Target: an HTH araC/xylS-type domain-containing protein from Bacteroidales. MKKKISDRDYRYKRDMAVRPVEWIRDYVMLDAKALLKSGKYTVQQVSDMLNFPNQSFFGTYFKKESGVSPKAYMSGK
Starting binder, a nanobody: QVQLAESGGGLVQPGGSLRLSCSASGGISGIHAMGWYRQAPGKQRELVASIFNLVFERTNYADSVKGRFTISRDNVEKRVYLEMNNLKPEDTAVYYCNAVKMFVNYWGQGTQVTVSS
The labels helpful, harmless and harmful come from computed structures and predicted interfaces; nobody has measured binding here.

### Candidate 1: Gly30Asn

Numbering runs sequentially along each chain. What happens when Gly30, in the binder's first binding loop (CDR1), gains a polar amide side chain?

Result: Gly30Asn is predicted to be harmless, no better and no worse, so the starting design remains the best design so far. The model gives that design no dependable position on the target, so there are no old contacts to compare. In the candidate, the Asn30 side chain hydrogen-bonds to the backbone of the target's Asn51. That one bond is evidently not enough to change the ranking.

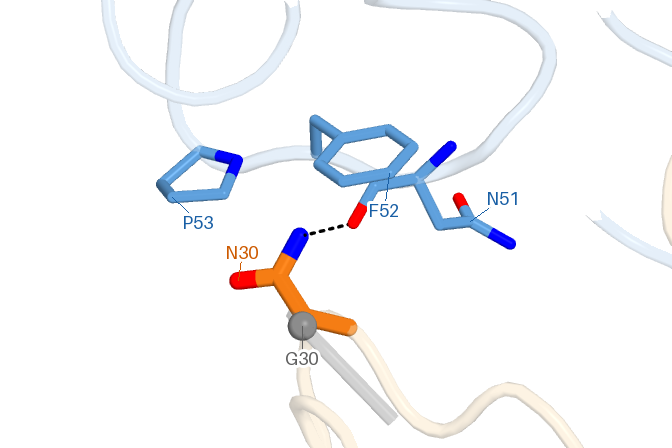
Close-up of Gly30Asn, with the old side chain in gray, the new one in orange and the target's Asn51, Phe52 and Pro53 in blue. In every panel, a dashed line is a polar contact in that particular model; the text follows the consensus of the predictions, so the two can differ.

### Candidate 2: Ser29Gln

Next door in CDR1, Ser29 becomes Gln, which is longer but still polar and uncharged. Does the extra reach matter?

Result: the mutation is predicted to be harmless, and the starting design stays in place. Gln29 makes no lasting contact with the target. The likely reason is simple: a side chain that touches nothing has little to offer.

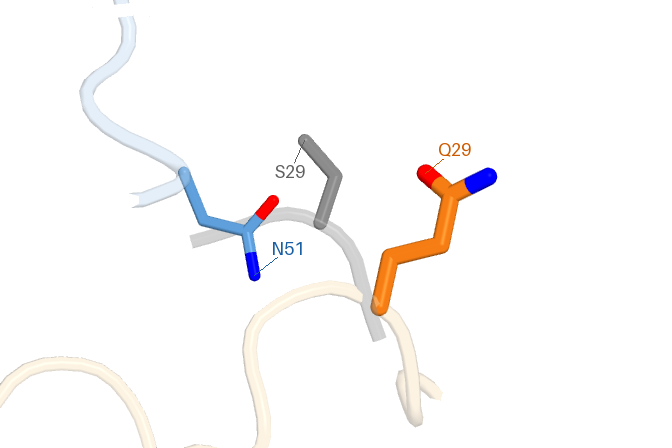
Close-up of Ser29Gln, with the target's Asn51.

### Candidate 3: Asn53His

Asn53 lies in the second binding loop, CDR2. Could an aromatic, still polar His do more there?

Result: again the prediction is harmless, and nothing is carried forward. His53 finds no stable partner on the target, so its ring probably adds little. As before, the starting design offers no reliable contacts for comparison.

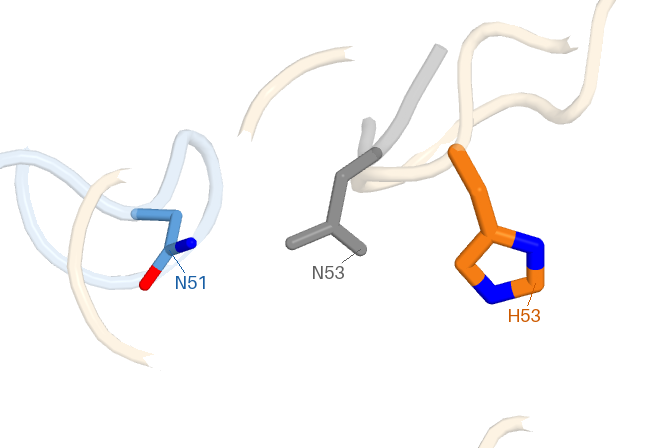
Close-up of Asn53His, with the target's Asn51.

### Candidate 4: Leu54Val

One position along in CDR2, Leu54 is trimmed to Val, which is smaller but just as greasy. Is less bulk an advantage?

Result: Leu54Val is predicted to be harmless, leaving the starting design as the best so far. Neither version settles into a trustworthy position, so the contacts cannot explain the result. Trimming bulk while keeping the hydrophobic character does not seem to be enough.

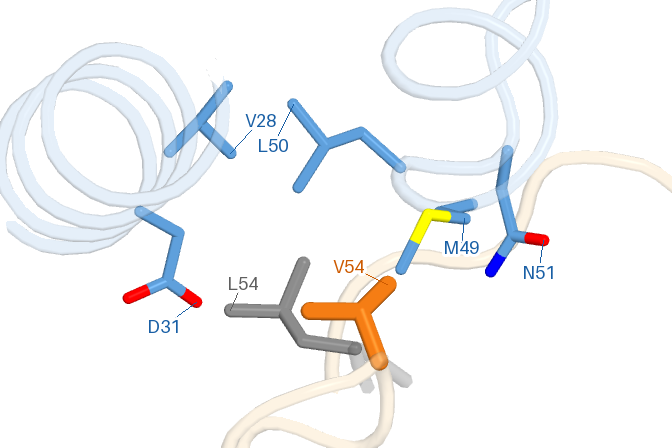
Close-up of Leu54Val, with the target's Val28, Asp31, Met49, Leu50 and Asn51.

### Candidate 5: Asn105Ser

In the third loop, CDR3, Asn105 is replaced by Ser, a smaller polar residue. Does the binder notice?

Result: this mutation, too, is predicted to be harmless, and the starting design is kept. The model places neither version with any certainty, so the result says little about what position 105 does.

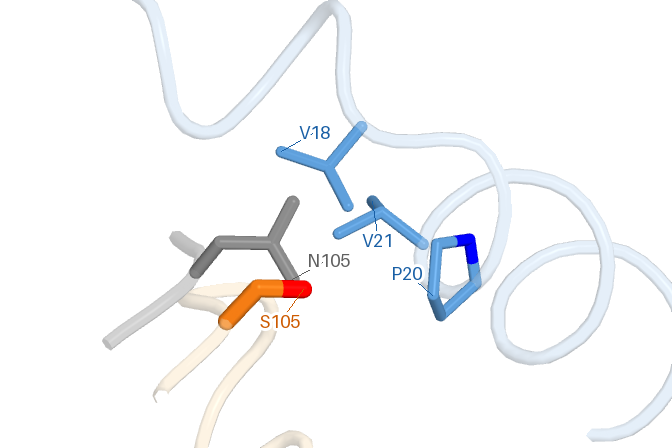
Close-up of Asn105Ser, with the target's Val18, Pro20 and Val21.

### Candidate 6: Leu54Thr

Back at position 54, Leu now becomes Thr, which is close to Val in size but carries a hydroxyl group. Does that polarity count?

Result: Leu54Thr is predicted to be very helpful and becomes the best design so far; every later candidate builds on Thr54. The binder now has a modelled position, with Thr54 resting against the target's Leu50. Since the similarly sized Val changes nothing, polarity may matter more here than size.

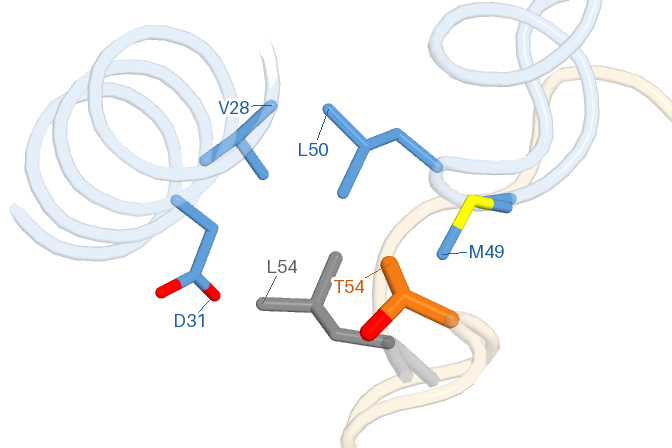
Close-up of Leu54Thr, with the target's Val28, Asp31, Met49 and Leu50.

### Candidate 7: Phe103Met

Phe103, in CDR3, gives up its aromatic ring for the long, flexible, hydrophobic chain of Met. Is the ring essential?

Result: the swap is predicted to be harmless, and Phe103 stays. Both residues pack against the target's Arg25, Val28, Phe52 and Tyr61. Met is probably large and greasy enough to cover the same patch.

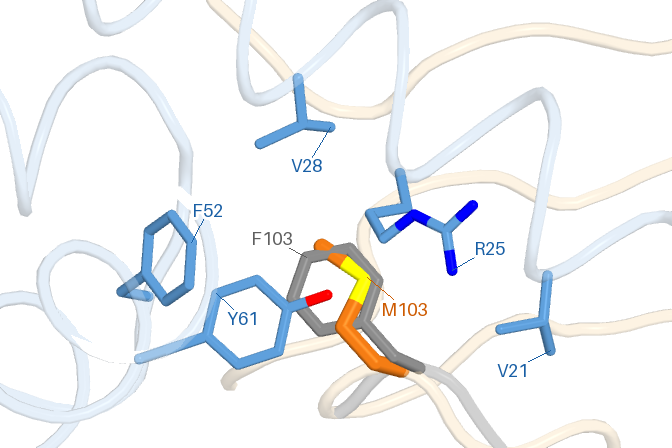
Close-up of Phe103Met, with the target's Val21, Arg25, Val28, Phe52 and Tyr61.

### Candidate 8: Phe52Leu

The binder's own Phe52 sits in CDR2. Can Leu, hydrophobic but smaller and without a ring, stand in for it?

Result: Phe52Leu is predicted to be harmful, so Phe52 is kept. Phe52 packs on the target's Trp23, Ile24, Tyr27 and Val28, whereas Leu52 keeps only Trp23 and Ile24. Its smaller size probably leaves part of the patch uncovered. Elsewhere, binder residues Val100, Asn105 and Trp107 each lose a contact with Pro20 or Val21, while Phe103 gains Val21.

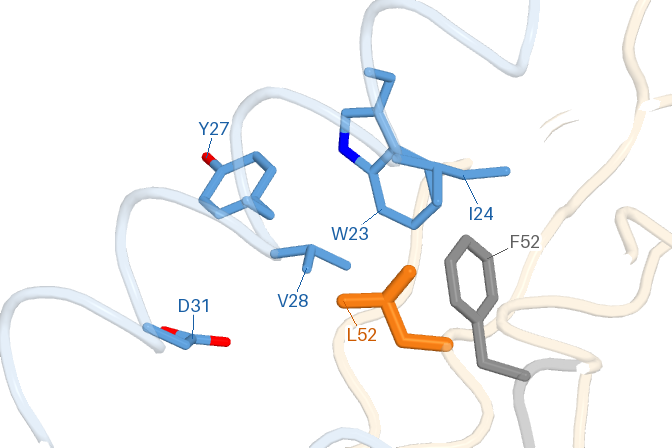
Close-up of Phe52Leu, with the target's Trp23, Ile24, Tyr27, Val28 and Asp31.

### Candidate 9: Phe103Leu

Position 103 is tried again, this time with Leu, which is shorter than Met and branched. Is any greasy residue good enough?

Result: here the mutation is predicted to be harmful, and Phe103 remains. Leu103 still touches the target's Arg25 and Tyr61 but loses Val28 and Phe52. Being hydrophobic is apparently not sufficient; the side chain probably also needs Phe's or Met's reach.

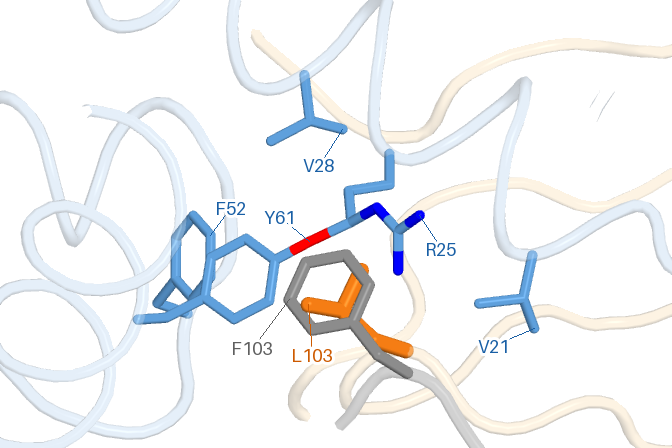
Close-up of Phe103Leu, with the target's Val21, Arg25, Val28, Phe52 and Tyr61.

### Candidate 10: Gly30Pro

Gly30 in CDR1 is the most flexible kind of residue, and Pro is the most rigid. What does that exchange do?

Result: Gly30Pro is predicted to be very harmful, and Gly30 stays. In the best design so far, Gly30 shares a backbone-to-backbone hydrogen bond with the target's Asn51. With Pro30 the model no longer finds a dependable position. Pro's stiff backbone, less able to hydrogen-bond, is a plausible cause.

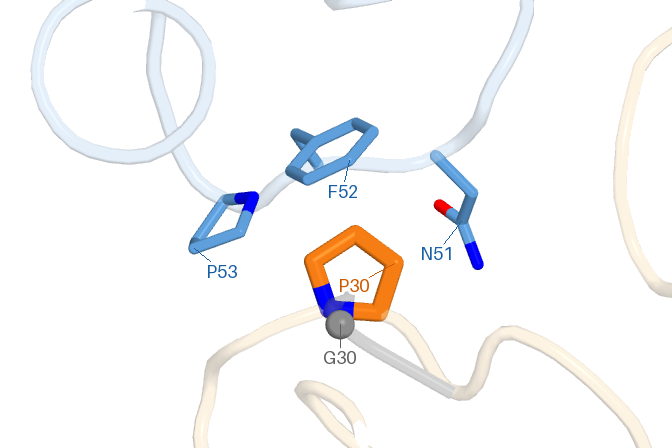
Close-up of Gly30Pro, the candidate laid onto the earlier design's position, with the target's Asn51, Phe52 and Pro53.

### Candidate 11: Met102Asn

Met102, in CDR3, is exchanged for Asn, which is shorter and polar. Does the loop miss its greasy side chain?

Result: Met102Asn is predicted to be helpful and is carried forward beside Thr54. Met102 packs on the target's Pro53 and Phe57; Asn102 keeps only Phe57. Contacts alone would not suggest a gain, but a polar side chain may simply suit this spot better.

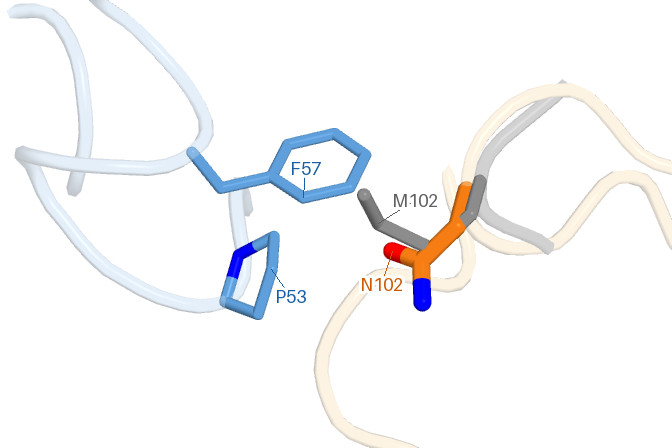
Close-up of Met102Asn, with the target's Pro53 and Phe57.

### Candidate 12: Asn102Phe

Now Asn102 is replaced by Phe, large and aromatic. Would a ring make more of this position?

Result: Asn102Phe is predicted to be harmful, so Asn102 stays. Phe102 does pack on both Pro53 and Phe57 of the target, one more residue than Asn102 reaches. The added contact does not pay off, perhaps because a large greasy group is out of place here.

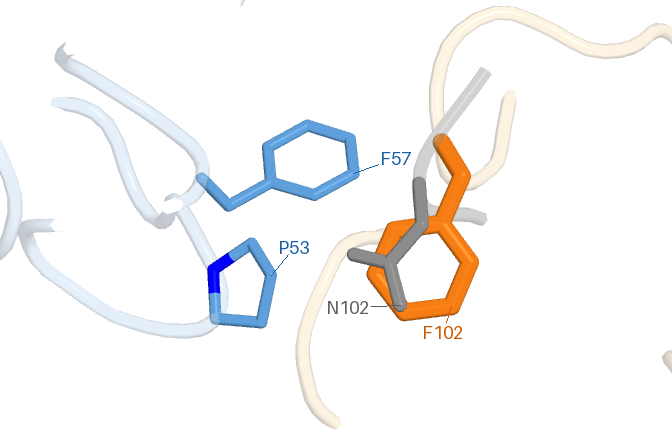
Close-up of Asn102Phe, with the target's Pro53 and Phe57.

### Candidate 13: Ser50Arg

Ser50, small and polar, opens CDR2. How does the interface take a long, positively charged Arg in its place?

Result: the prediction is harmful, and Ser50 is retained. Ser50 packs on the target's Trp23; Arg50 keeps that contact and adds Ile24. In exchange, the binder's Phe52 and Asn60 both lose their contact with Trp23. A positive charge is probably a poor match for such a greasy surface.

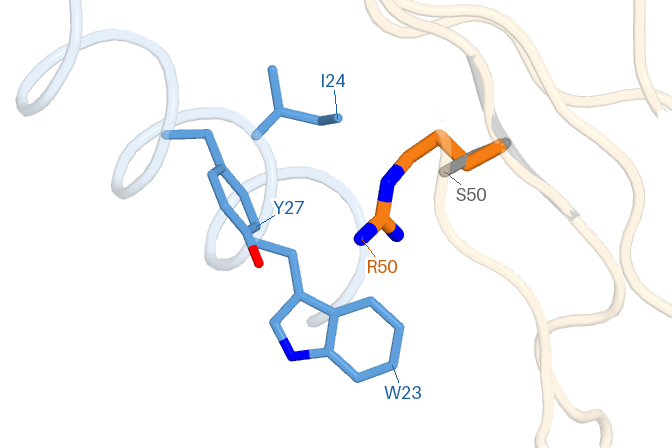
Close-up of Ser50Arg, the old binder laid onto the new position, with the target's Trp23, Ile24 and Tyr27.

### Candidate 14: Ser50Leu

What if position 50 receives bulk without charge, in the form of Leu?

Result: Ser50Leu is predicted to be harmless, and Ser50 is kept. Leu50 packs on the target's Trp23 and also on Ile24. Elsewhere the binder loses Gly30's hydrogen bond with Asn51, Leu47's contact with Trp23 and Val100's with Pro20. A greasy side chain suits this surface, but the losses may cancel its gain.

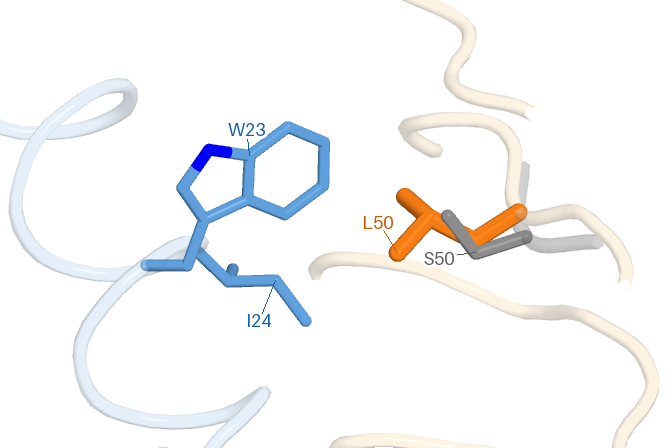
Close-up of Ser50Leu, with the target's Trp23 and Ile24.

### Candidate 15: Ser50Lys

Lys, the other long, positively charged residue, takes its turn at position 50. Does it behave like Arg or like Leu?

Result: Ser50Lys is predicted to be very harmful, and Ser50 holds its place. Lys50 gives up the target's Trp23 for Ile24. The binder's Asn53 gains a backbone hydrogen bond to the target's Asn51, but Ile31 loses its own, and Val100 and Asn105 both lose Val21. As with Arg, the charge is the likeliest problem.

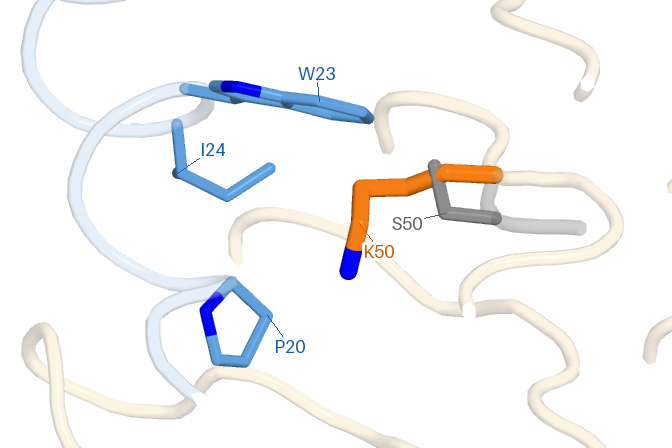
Close-up of Ser50Lys, with the target's Pro20, Trp23 and Ile24.

### Candidate 16: Asn105Lys

Asn105, in CDR3, is changed to Lys, which is longer and positively charged. Is that charge welcome here?

Result: Asn105Lys is predicted to be very harmful, and Asn105 remains. Asn105 packs on the target's Pro20 and Val21; Lys105 holds only Val21. Gly30's hydrogen bond with Asn51 also goes, as do Phe52's contact with Val28 and Val100's with Pro20. Lys's size or charge may be to blame, and this candidate cannot separate them.

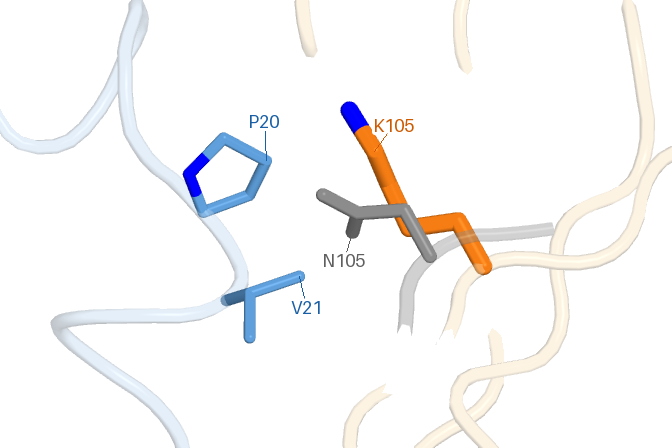
Close-up of Asn105Lys, with the target's Pro20 and Val21.

### Candidate 17: Thr54Phe

Thr54 gives way to Phe, much larger and aromatic. Is there room for it?

Result: Thr54Phe is predicted to be very harmful, so Thr54 stays. Thr54 rests on the target's Leu50, but with Phe54 the model has no reliable position for the binder. The bulky, greasy ring probably does not fit where a small polar residue does.

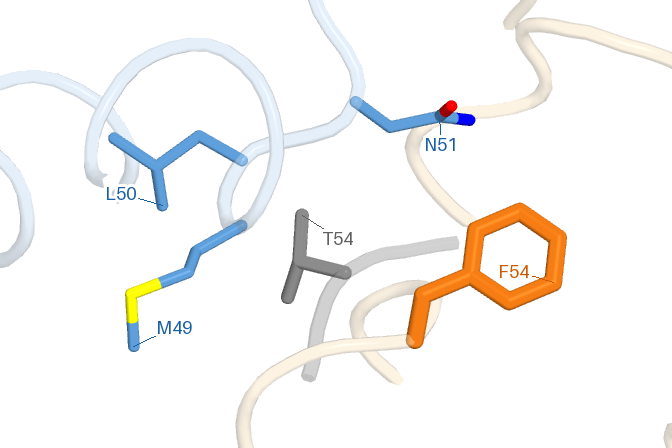
Close-up of Thr54Phe, with the target's Met49, Leu50 and Asn51.

### Candidate 18: Asn105Asp

Asn105 becomes Asp, nearly the same in shape but negatively charged. Does the charge alone make a difference?

Result: Asn105Asp is predicted to be helpful and joins Thr54 and Asn102 in the best design so far. Asp105 still packs on the target's Pro20 and Val21, and its side chain now hydrogen-bonds to the backbone of Val21. In addition, the binder's Arg45 packs on Ala17 and hydrogen-bonds to its backbone, and Phe103 reaches Val21. With size almost unchanged, the negative charge is the likely cause.

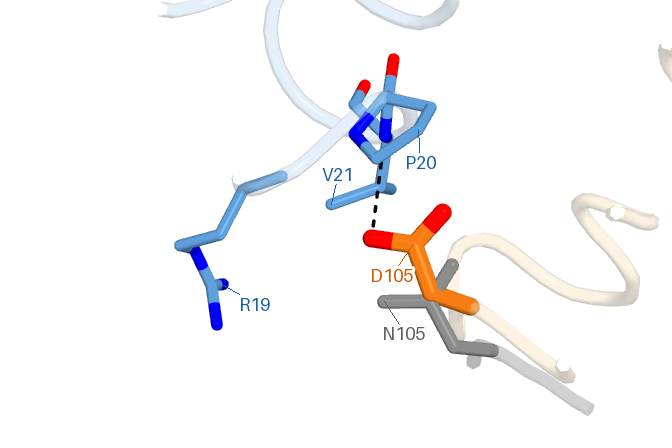
Close-up of Asn105Asp, with the target's Arg19, Pro20 and Val21.

### Candidate 19: Asn102Lys

Asn102 is swapped for Lys, longer and positively charged but still polar. Does position 102 accept it?

Result: Asn102Lys is predicted to be harmless, and Asn102 is kept. Lys102 packs on the target's Pro53 as well as Phe57, yet the extra contact brings no predicted gain. Both residues are polar, which may be what matters most here.

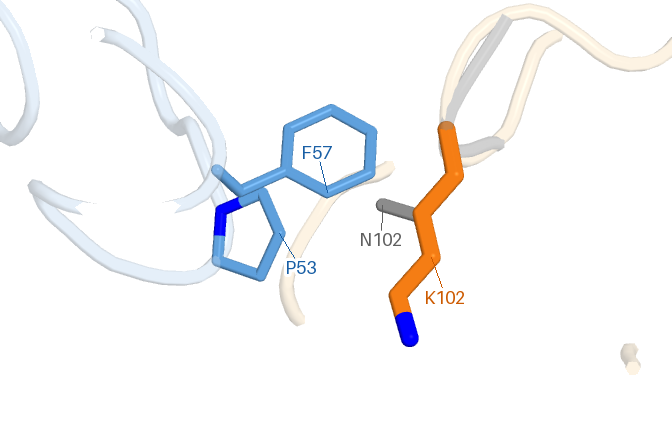
Close-up of Asn102Lys, with the target's Pro53 and Phe57.

### The overall best

The best design overall is the one from candidate 18, which carries Leu54Thr, Met102Asn and Asn105Asp. It is predicted to be far better than the starting design, with a dependable modelled interface.

Final binder: QVQLAESGGGLVQPGGSLRLSCSASGGISGIHAMGWYRQAPGKQRELVASIFNTVFERTNYADSVKGRFTISRDNVEKRVYLEMNNLKPEDTAVYYCNAVKNFVDYWGQGTQVTVSS

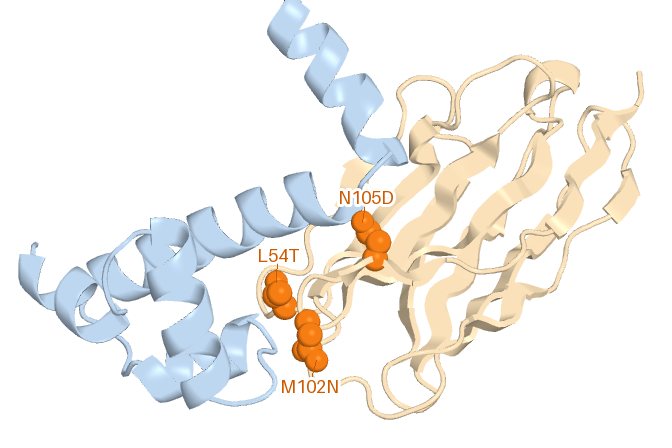
The whole final complex, with the target in pale blue, the binder in pale orange and the side chains that differ from the start as orange spheres.

### What this target wants from a binder

The predictions favor large hydrophobic side chains over the target's greasy helical surface. At position 52, Phe is favored over Leu, because it covers Trp23, Ile24, Tyr27 and Val28. At 103, Phe and Met serve equally well, while Leu falls short.

Other positions call for restraint. Position 54 favors small, polar Thr beside Leu50, and Phe is to be avoided. Position 50 accepts Ser or Leu over Trp23, but not Arg or Lys. Position 102 favors polar Asn or Lys near Phe57 over Met or Phe, even though the greasy residues touch more.

At 105, beside Pro20 and Val21, the predictions favor Asp over Asn and strongly disfavor Lys. In CDR1, Gly30 is best left flexible: its backbone bonds with Asn51, and Pro there is very harmful. The modelled interface also includes a salt bridge between the binder's Arg58 and the target's Asp31, though no candidate tests it.

The early harmless results, at positions 29 and 53 and for Gly30Asn, Leu54Val and Asn105Ser, deserve less weight, since they were judged against a design with no dependable position. The broader lesson is that more contacts do not guarantee a better prediction; the kind of side chain has to suit its place.